Design review of an antibody Fv against a DUF503 protein

The target was the DUF503 domain-containing protein from Proteiniclasticum sediminis.

Target sequence: MIYAGVARIGLRAAYVRSLKEKRSIVLSLKTKVQHQFKVAVAEVEDLNQHQSIVVAVAAVSNERQRVEETLHHILDYIQDNFDVEIVREEINIEQF

Starting Fv, numbered sequentially along each chain: VH: QVQLVQSGAEVKKPGASVKVSCKASGYNFDINIMHWVRQAPGQGLEWIGKIIIRNDKTHFNQKFEDRATLTVDRSTSTVYMELSSLRSEDTAVYYCAKDLYDYMEYWGQGTTVTVSS VL: DIQMTQSPSSLSASVGDRVTITCRTSGNVYGLLAWYQQKPGKAPKLLIYNADDLEDAVPSRFSGSGSGTDYTLTISSLQPEDFATYYCQHNDGSTVTFGGGTKVEIK

Structure prediction before any mutation:
Amino acid sequence: MIYAGVARIGLRAAYVRSLKEKRSIVLSLKTKVQHQFKVAVAEVEDLNQHQSIVVAVAAVSNERQRVEETLHHILDYIQDNFDVEIVREEINIEQF
Amino acid sequence: QVQLVQSGAEVKKPGASVKVSCKASGYNFDINIMHWVRQAPGQGLEWIGKIIIRNDKTHFNQKFEDRATLTVDRSTSTVYMELSSLRSEDTAVYYCAKDLYDYMEYWGQGTTVTVSS
Amino acid sequence: DIQMTQSPSSLSASVGDRVTITCRTSGNVYGLLAWYQQKPGKAPKLLIYNADDLEDAVPSRFSGSGSGTDYTLTISSLQPEDFATYYCQHNDGSTVTFGGGTKVEIK
Repeated sequence: MIYAGVARIGLRAAYVRSLKEKRSIVLSLKTKVQHQFKVAVAEVEDLNQHQSIVVAVAAVSNERQRVEETLHHILDYIQDNFDVEIVREEINIEQF
Repeated sequence: QVQLVQSGAEVKKPGASVKVSCKASGYNFDINIMHWVRQAPGQGLEWIGKIIIRNDKTHFNQKFEDRATLTVDRSTSTVYMELSSLRSEDTAVYYCAKDLYDYMEYWGQGTTVTVSS
Repeated sequence: DIQMTQSPSSLSASVGDRVTITCRTSGNVYGLLAWYQQKPGKAPKLLIYNADDLEDAVPSRFSGSGSGTDYTLTISSLQPEDFATYYCQHNDGSTVTFGGGTKVEIK
């Protein structure tokens, strides 16, 4: 069984003053999440919005519950380590 | 604009505790991560820990985990660092610093803590 | 935890010299590395973030480079105000680590 999950995560960083500053946060978040959880991460929406960050995270496993746990652990990690507000989380897990 | 103003110098005996304040102004305090860093005389920088103001989550350098406490008073925009069971090795200048994208852009003026018998 | 090793621990240089300071990390930090300048009796000042991005109002004679585990701060033409101690720093999300420092002194 192959289960793949994608989380679309919306973040608000109200203190950010420019796209350059946003890119720094996005680089840090992507790198740390990829390294810590061994998942794919990409910025996918609001690319021209300096206070809004939308990233997609993709995880795979042979168990649906492990995909779900990984995605929720990533949300917890972001909330615990970054000064951002999670304003949207959309999780979809499919069997392939 | 952004200012971090720390409390004055402290002289303590071994075994005592010290509580250093850091009052912030010039930005939205509720959206902030505050770090604490110390520097012993003639030594390098040593990170103590951080607090995320929005949710009171803390992370500590393992070395300080059992002795350091970070708290916040949102009504006065002030962060406190308390270090207990002081030893002579804790003699240092203690800095608060405001996080900016994983880095410390603004620093307090430093608070000298001297631990001597 | 990532260990940060700066070299040299100190150096002597003249005004106008090109100065290079290195920071080696025990594991890949993926360019998430900063450089700070500290003068005696003062708080550190952020110079470079994300390995090669200059903080606002930092003179263009400062530059950062590197990737993986090897990072470099360069001062292209040393000025009198640049005699200070320099630190590298990494933040892994939960833990912050500083290098041991590099003192730049007048020759």

Every structure and outcome described here was predicted by computer, and none was measured in an experiment.

The first design combined heavy-chain I33Y in CDR-H1 with I52N in CDR-H2. I33 had rested against target D83, and I52 against target D80 and N81. There was reason to expect much weaker binding from the pair. The variant could not be placed on the target with confidence, so there were no contacts to explain the loss or divide the blame. The starting Fv remained the working design.

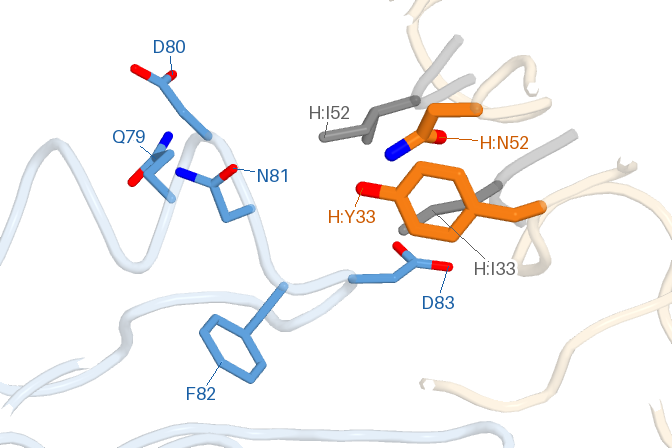
Heavy-chain I33Y and I52N near target Q79 to D83, with old side chains gray, new ones orange and target residues blue. The close-ups each come from a single predicted structure, whose polar contacts are dashed; a bond that most other predictions lack is treated as absent in the text.

The next design carried heavy-chain D99E and Y101H in CDR-H3. D99 had made no consistent target contact, while Y101 had packed against target Y15, E21, S24 and I25 and hydrogen-bonded to E21. When both were introduced, predicted binding improved, and this became the working design. E99 also lacked a steady partner, and H101 kept only the packing on target E21, S24 and I25. A smaller ring may have suited that helix, but the contacts did not explain the gain, and neither substitution could be credited alone.

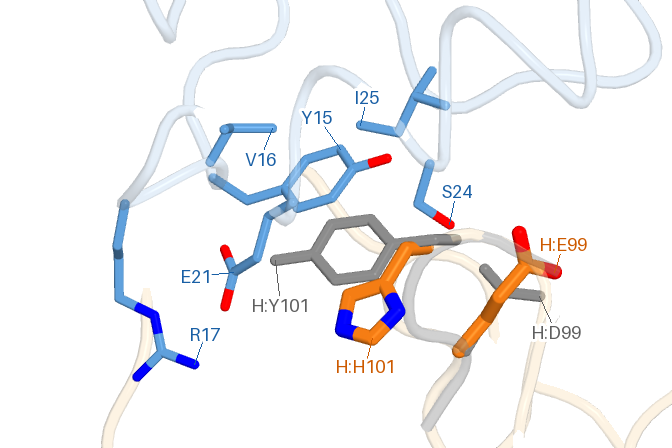
Heavy-chain D99E and Y101H with target Y15, R17, E21, S24 and I25.

Heavy-chain L100F altered a CDR-H3 leucine that lay against target Y15. The modelled grip loosened, and the leucine was kept. F100 packed on target E21 instead, while heavy-chain H101 picked up Y15. The larger, rigid ring probably fitted less well beside the target tyrosine, and a charged glutamate may have been a poor replacement partner.

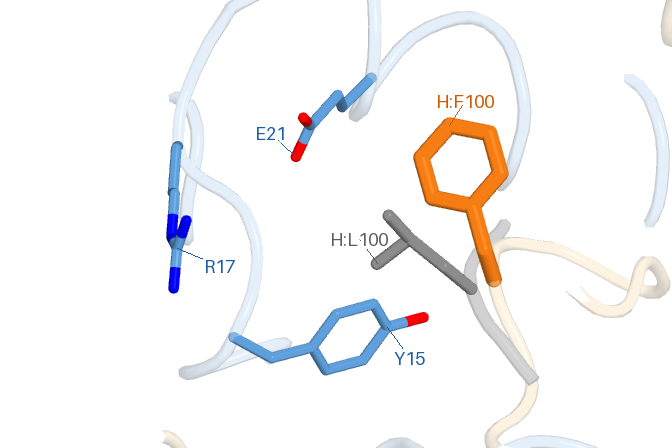
Heavy-chain L100F beside target Y15, R17 and E21.

Heavy-chain I33Y was then made alone, replacing an isoleucine that touched target F82 and D83. Relative to the working design, it was predicted to bind far worse, and it was dropped. No reliable binding arrangement emerged, which suggested that there was too little room for a tyrosine ring against this target loop.

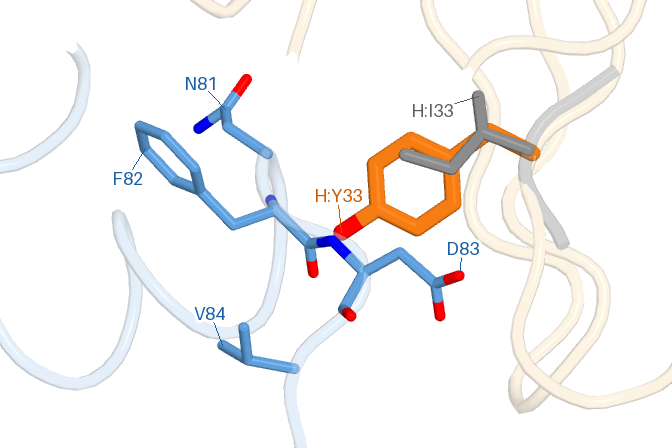
Heavy-chain I33Y laid onto the working design's pose, near target N81 to V84.

Heavy-chain I31Y changed a CDR-H1 residue that had leaned on target Y15. The prediction gave reason to expect stronger binding, and the substitution joined the working design. Y31 kept that contact, extended to target A14 and hydrogen-bonded to target E85. This site apparently had space for a ring, which offered a broader packing surface and carried a hydroxyl out toward the acid.

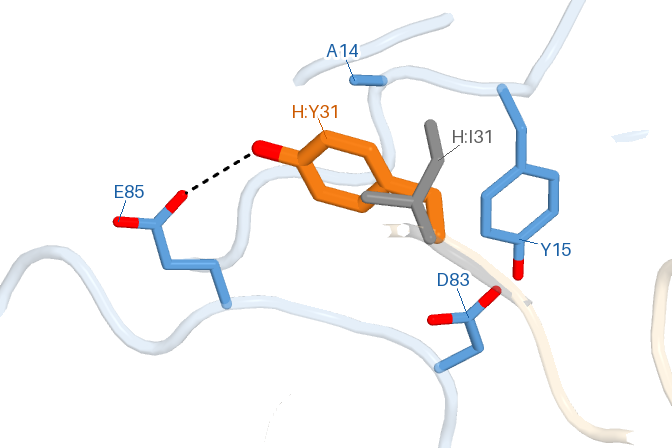
Heavy-chain I31Y among target A14, Y15, D83 and E85.

Heavy-chain I33S put serine in place of the isoleucine, which at this stage packed on target D83. Once it was introduced, predicted binding improved greatly, and it was carried forward. S33 hydrogen-bonded to D83 through both backbone and side chain. Heavy-chain K50 gained a bond to the backbone of target N81, although heavy-chain N32 lost its backbone bond to D83 and heavy-chain E99 came close to that like charge. A small hydroxyl side chain probably suited the aspartate better than a hydrocarbon did, and tight space would also account for the tyrosine result.

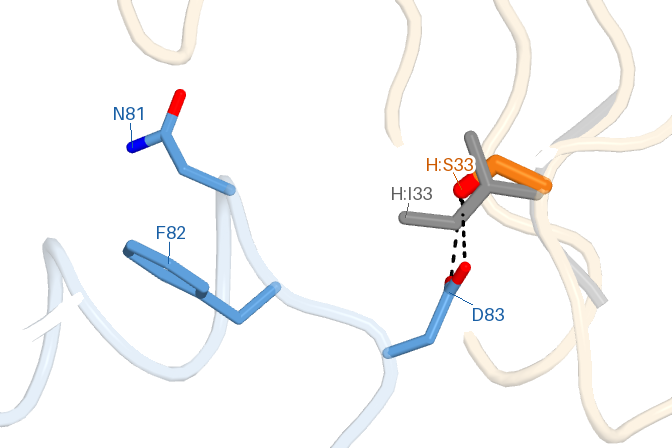
Heavy-chain I33S next to target N81, F82 and D83.

CDR-H2 was altered by heavy-chain I52L and I53L together. I52 had packed against target D80 and N81, whereas I53 had no regular partner on the target. The computed grip tightened, and both entered the working design. L52 touched the same residues, and L53 still made no steady contact. Heavy-chain R54 gained packing on target E85, and heavy-chain K50 lost its bond to target N81. Different side-chain branching may have let the loop settle more comfortably, though the two effects were not separated.

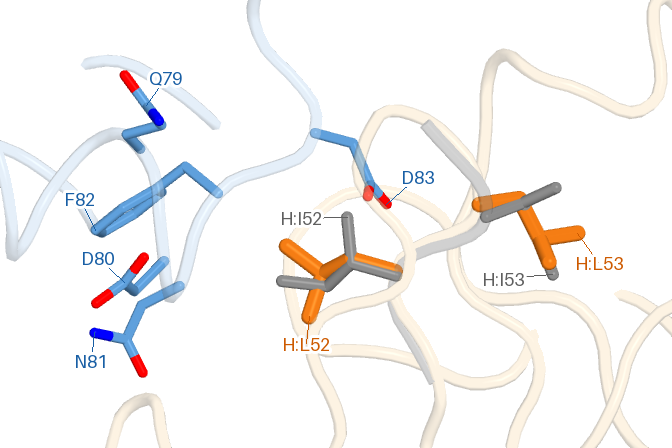
Heavy-chain I52L and I53L with the target stretch from Q79 to D83.

Heavy-chain R54Y and D102Y replaced two charged residues. R54 in CDR-H2 had packed on target V84 and E85 and formed a salt bridge with E85. D102 in CDR-H3 had a hydrogen bond to target S28 and a salt bridge with target K32. Compared with the working design, the pair was expected to bind much worse and was discarded. No trustworthy model of the complex resulted. Lost charge pairing was a plausible cause, as was added bulk, and either position could have been responsible.

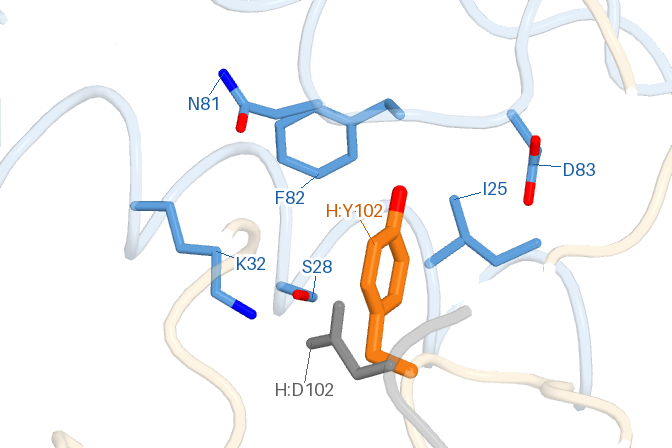
Heavy-chain D102Y near target I25, S28, K32 and F82.

Heavy-chain L52K was paired with light-chain L32I in CDR-L1. L52 had covered target D80 and N81, and L32 had sat against target L27, S28, T31 and K32. There were grounds to expect far weaker binding, so both leucines stayed. K52 exchanged packing for hydrogen bonds to the target backbone at Q79 and F82, and I32 no longer reached target L27. Heavy-chain N55 lost its bond to target Q79, light-chain N50 its packing on target L27, and light-chain L54 its backbone bond to target K20. Poorer packing at either site may have shifted the whole Fv.

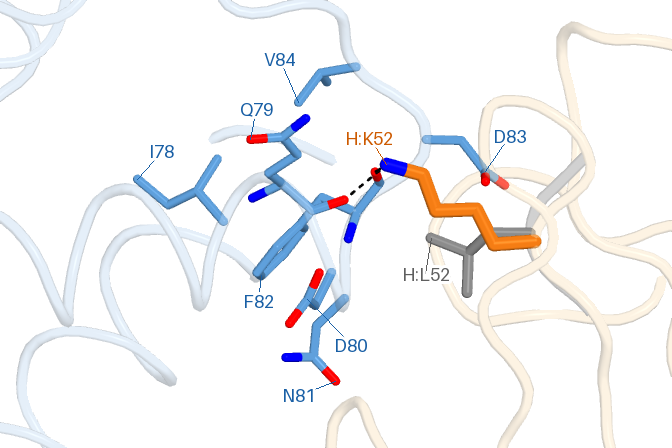
Heavy-chain L52K alongside target I78 to V84.

Heavy-chain K50S and E99F came next. K50 in CDR-H2 had only grazed target N81, and E99 had sat near the like charge of target D83. With both in place, modelled binding was greatly weakened, and neither was retained. S50 had no steady contact and F99 only brushed D83, while light-chain D53 and L54 lost their hold on target K20. Removing an apparent repulsion therefore brought no net benefit in this pairing, perhaps because one or both charged residues supported the shape of the binding loops.

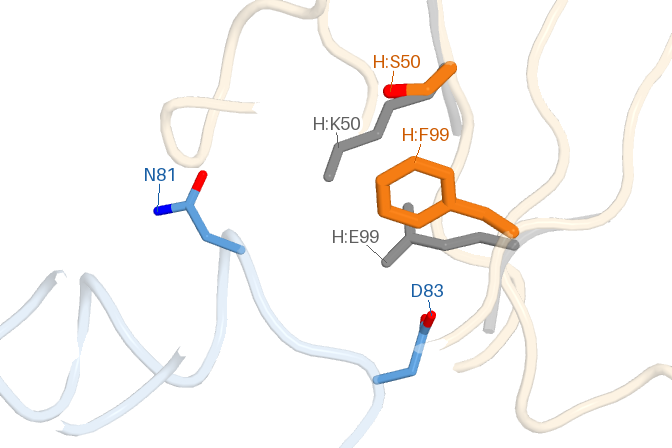
Heavy-chain K50S and E99F with target N81 and D83.

Heavy-chain N55T changed a CDR-H2 asparagine that had hydrogen-bonded to the backbone of target Q79. The predicted grip stayed about as it was, and the working design was left alone. T55 made only glancing contact with Q79, so the original bond probably contributed little, perhaps because water could take its place.

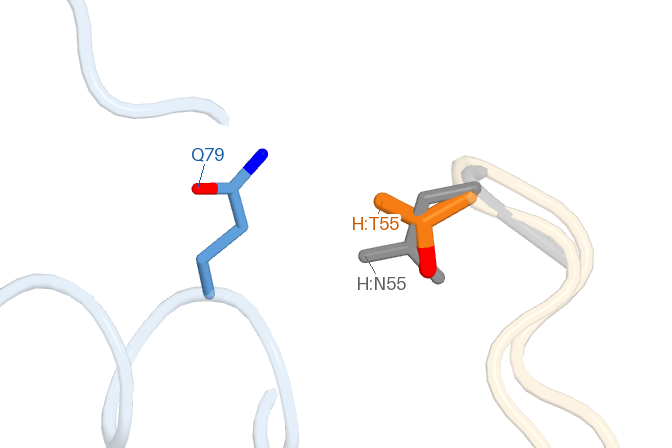
Heavy-chain N55T beside target Q79.

Light-chain G93N added a side chain in CDR-L3, where glycine had lightly touched target K32, Y77 and N81. Relative to the working design, it was predicted to bind about the same and was not adopted. N93 hydrogen-bonded to target K32 and packed against K32, N81 and F82. These contacts may only have repaid the cost of stripping water from the amide or giving up glycine's backbone freedom.

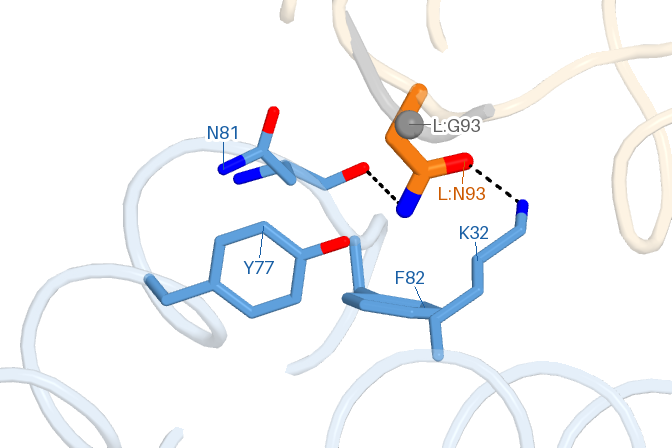
Light-chain G93N among target K32, Y77, N81 and F82.

Another design combined heavy-chain K57E and H101R. K57 in CDR-H2 had lain against target D80, while H101 had packed on target S24 and I25 and hydrogen-bonded to S24. Much weaker binding was to be expected, and the pair was set aside. E57 still touched D80, now acid against acid. R101 packed on target E21 and S24 without the hydrogen bond or the I25 contact. Heavy-chain E105 lost its salt bridge with target R17, and the light-chain contacts with target K20 disappeared. Repulsion and a poorly fitting arginine could each have contributed.

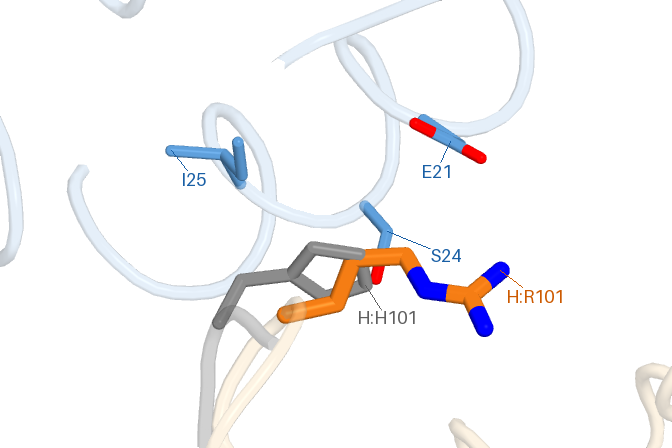
Heavy-chain H101R against target E21, S24 and I25.

Heavy-chain L52N, made alone, replaced the leucine lying on target D80 and N81 with a polar residue of similar size. When it was introduced, computed binding weakened, and leucine was retained. N52 hydrogen-bonded to the target backbone at Q79 and D80, but heavy-chain N55 and H59 lost their own bonds to those residues. The asparagine seemed to take over its neighbours' partners while giving up the leucine's packing.

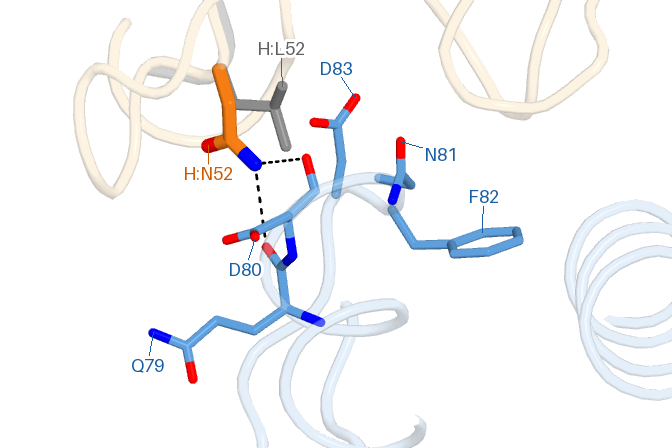
Heavy-chain L52N near target Q79 to D83.

The Fv was altered by heavy-chain E99D and light-chain D92S. E99 had been close to target D83, and D92 in CDR-L3 had made a backbone hydrogen bond to target Y77. The modelled grip loosened sharply, and the working design stood. D99 remained near D83, while S92 lost the bond and only skimmed target K32. Heavy-chain K50 regained its bond to target N81, but heavy-chain R54 and L100 lost packing on target E85 and Y15 respectively, and heavy-chain H101 lost its bond to target S24. Such scattered changes suggested a shift in seating, which either substitution could have caused.

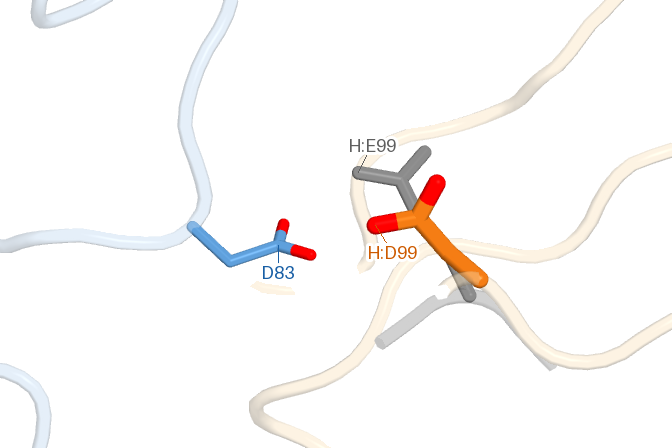
Heavy-chain E99D next to target D83.

Heavy-chain H101Y was combined with light-chain Y30D in CDR-L1. H101 had engaged target S24 and I25, and Y30 had rested on target T31 and H35. Against the working design, the pair was predicted to bind worse and was not kept. Y101 packed on target E21, S24 and I25 and hydrogen-bonded to E21 instead of S24, while D30 reached only T31. The heavy-chain salt bridge to target R17 and the light-chain contacts with target K20 were lost. Either the larger ring at 101 or the missing ring at 30 might have been the cause.

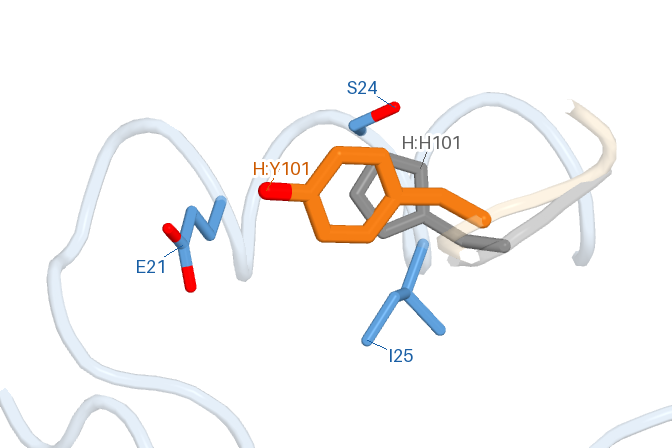
Heavy-chain H101Y with target E21, S24 and I25.

The best design overall carried heavy-chain I31Y, I33S, I52L, I53L, D99E and Y101H, with the light chain unchanged. It was predicted to bind far better than the starting Fv, and its interface was modelled with confidence.

Final sequence: VH: QVQLVQSGAEVKKPGASVKVSCKASGYNFDYNSMHWVRQAPGQGLEWIGKILLRNDKTHFNQKFEDRATLTVDRSTSTVYMELSSLRSEDTAVYYCAKELHDYMEYWGQGTTVTVSS VL: DIQMTQSPSSLSASVGDRVTITCRTSGNVYGLLAWYQQKPGKAPKLLIYNADDLEDAVPSRFSGSGSGTDYTLTISSLQPEDFATYYCQHNDGSTVTFGGGTKVEIK

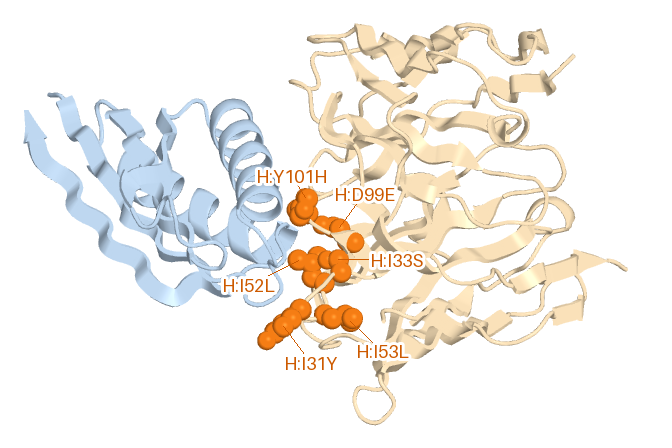
The whole final complex, with the target pale blue, the binder pale orange and the side chains that differ from the start as orange spheres.

The predictions most clearly favored a small hydrogen-bonding residue at heavy-chain 33, facing target D83, and tyrosine at heavy-chain 31, over target A14 and Y15. Single substitutions also favored leucine over asparagine at heavy-chain 52, against target D80 and N81, and over phenylalanine at heavy-chain 100, beside target Y15.

Evidence from paired substitutions was less certain. It favored heavy-chain H101 against target S24 and I25, heavy-chain E99 despite the nearby target acid, and the salt bridges from heavy-chain R54 and D102 to target E85 and K32. It also supported keeping light-chain Y30 and L32 as aromatic and aliphatic packing along the target helix from L27 to H35. Heavy-chain 55 and light-chain 93 each tolerated the one substitution tried.

The predictions argued against bulk at heavy-chain 33, against trading packing for backbone hydrogen bonds at heavy-chain 52 and, more tentatively, against an acid at heavy-chain 57 beside target D80. They also tended to disfavor designs that lost the outlying contacts with target R17 and K20.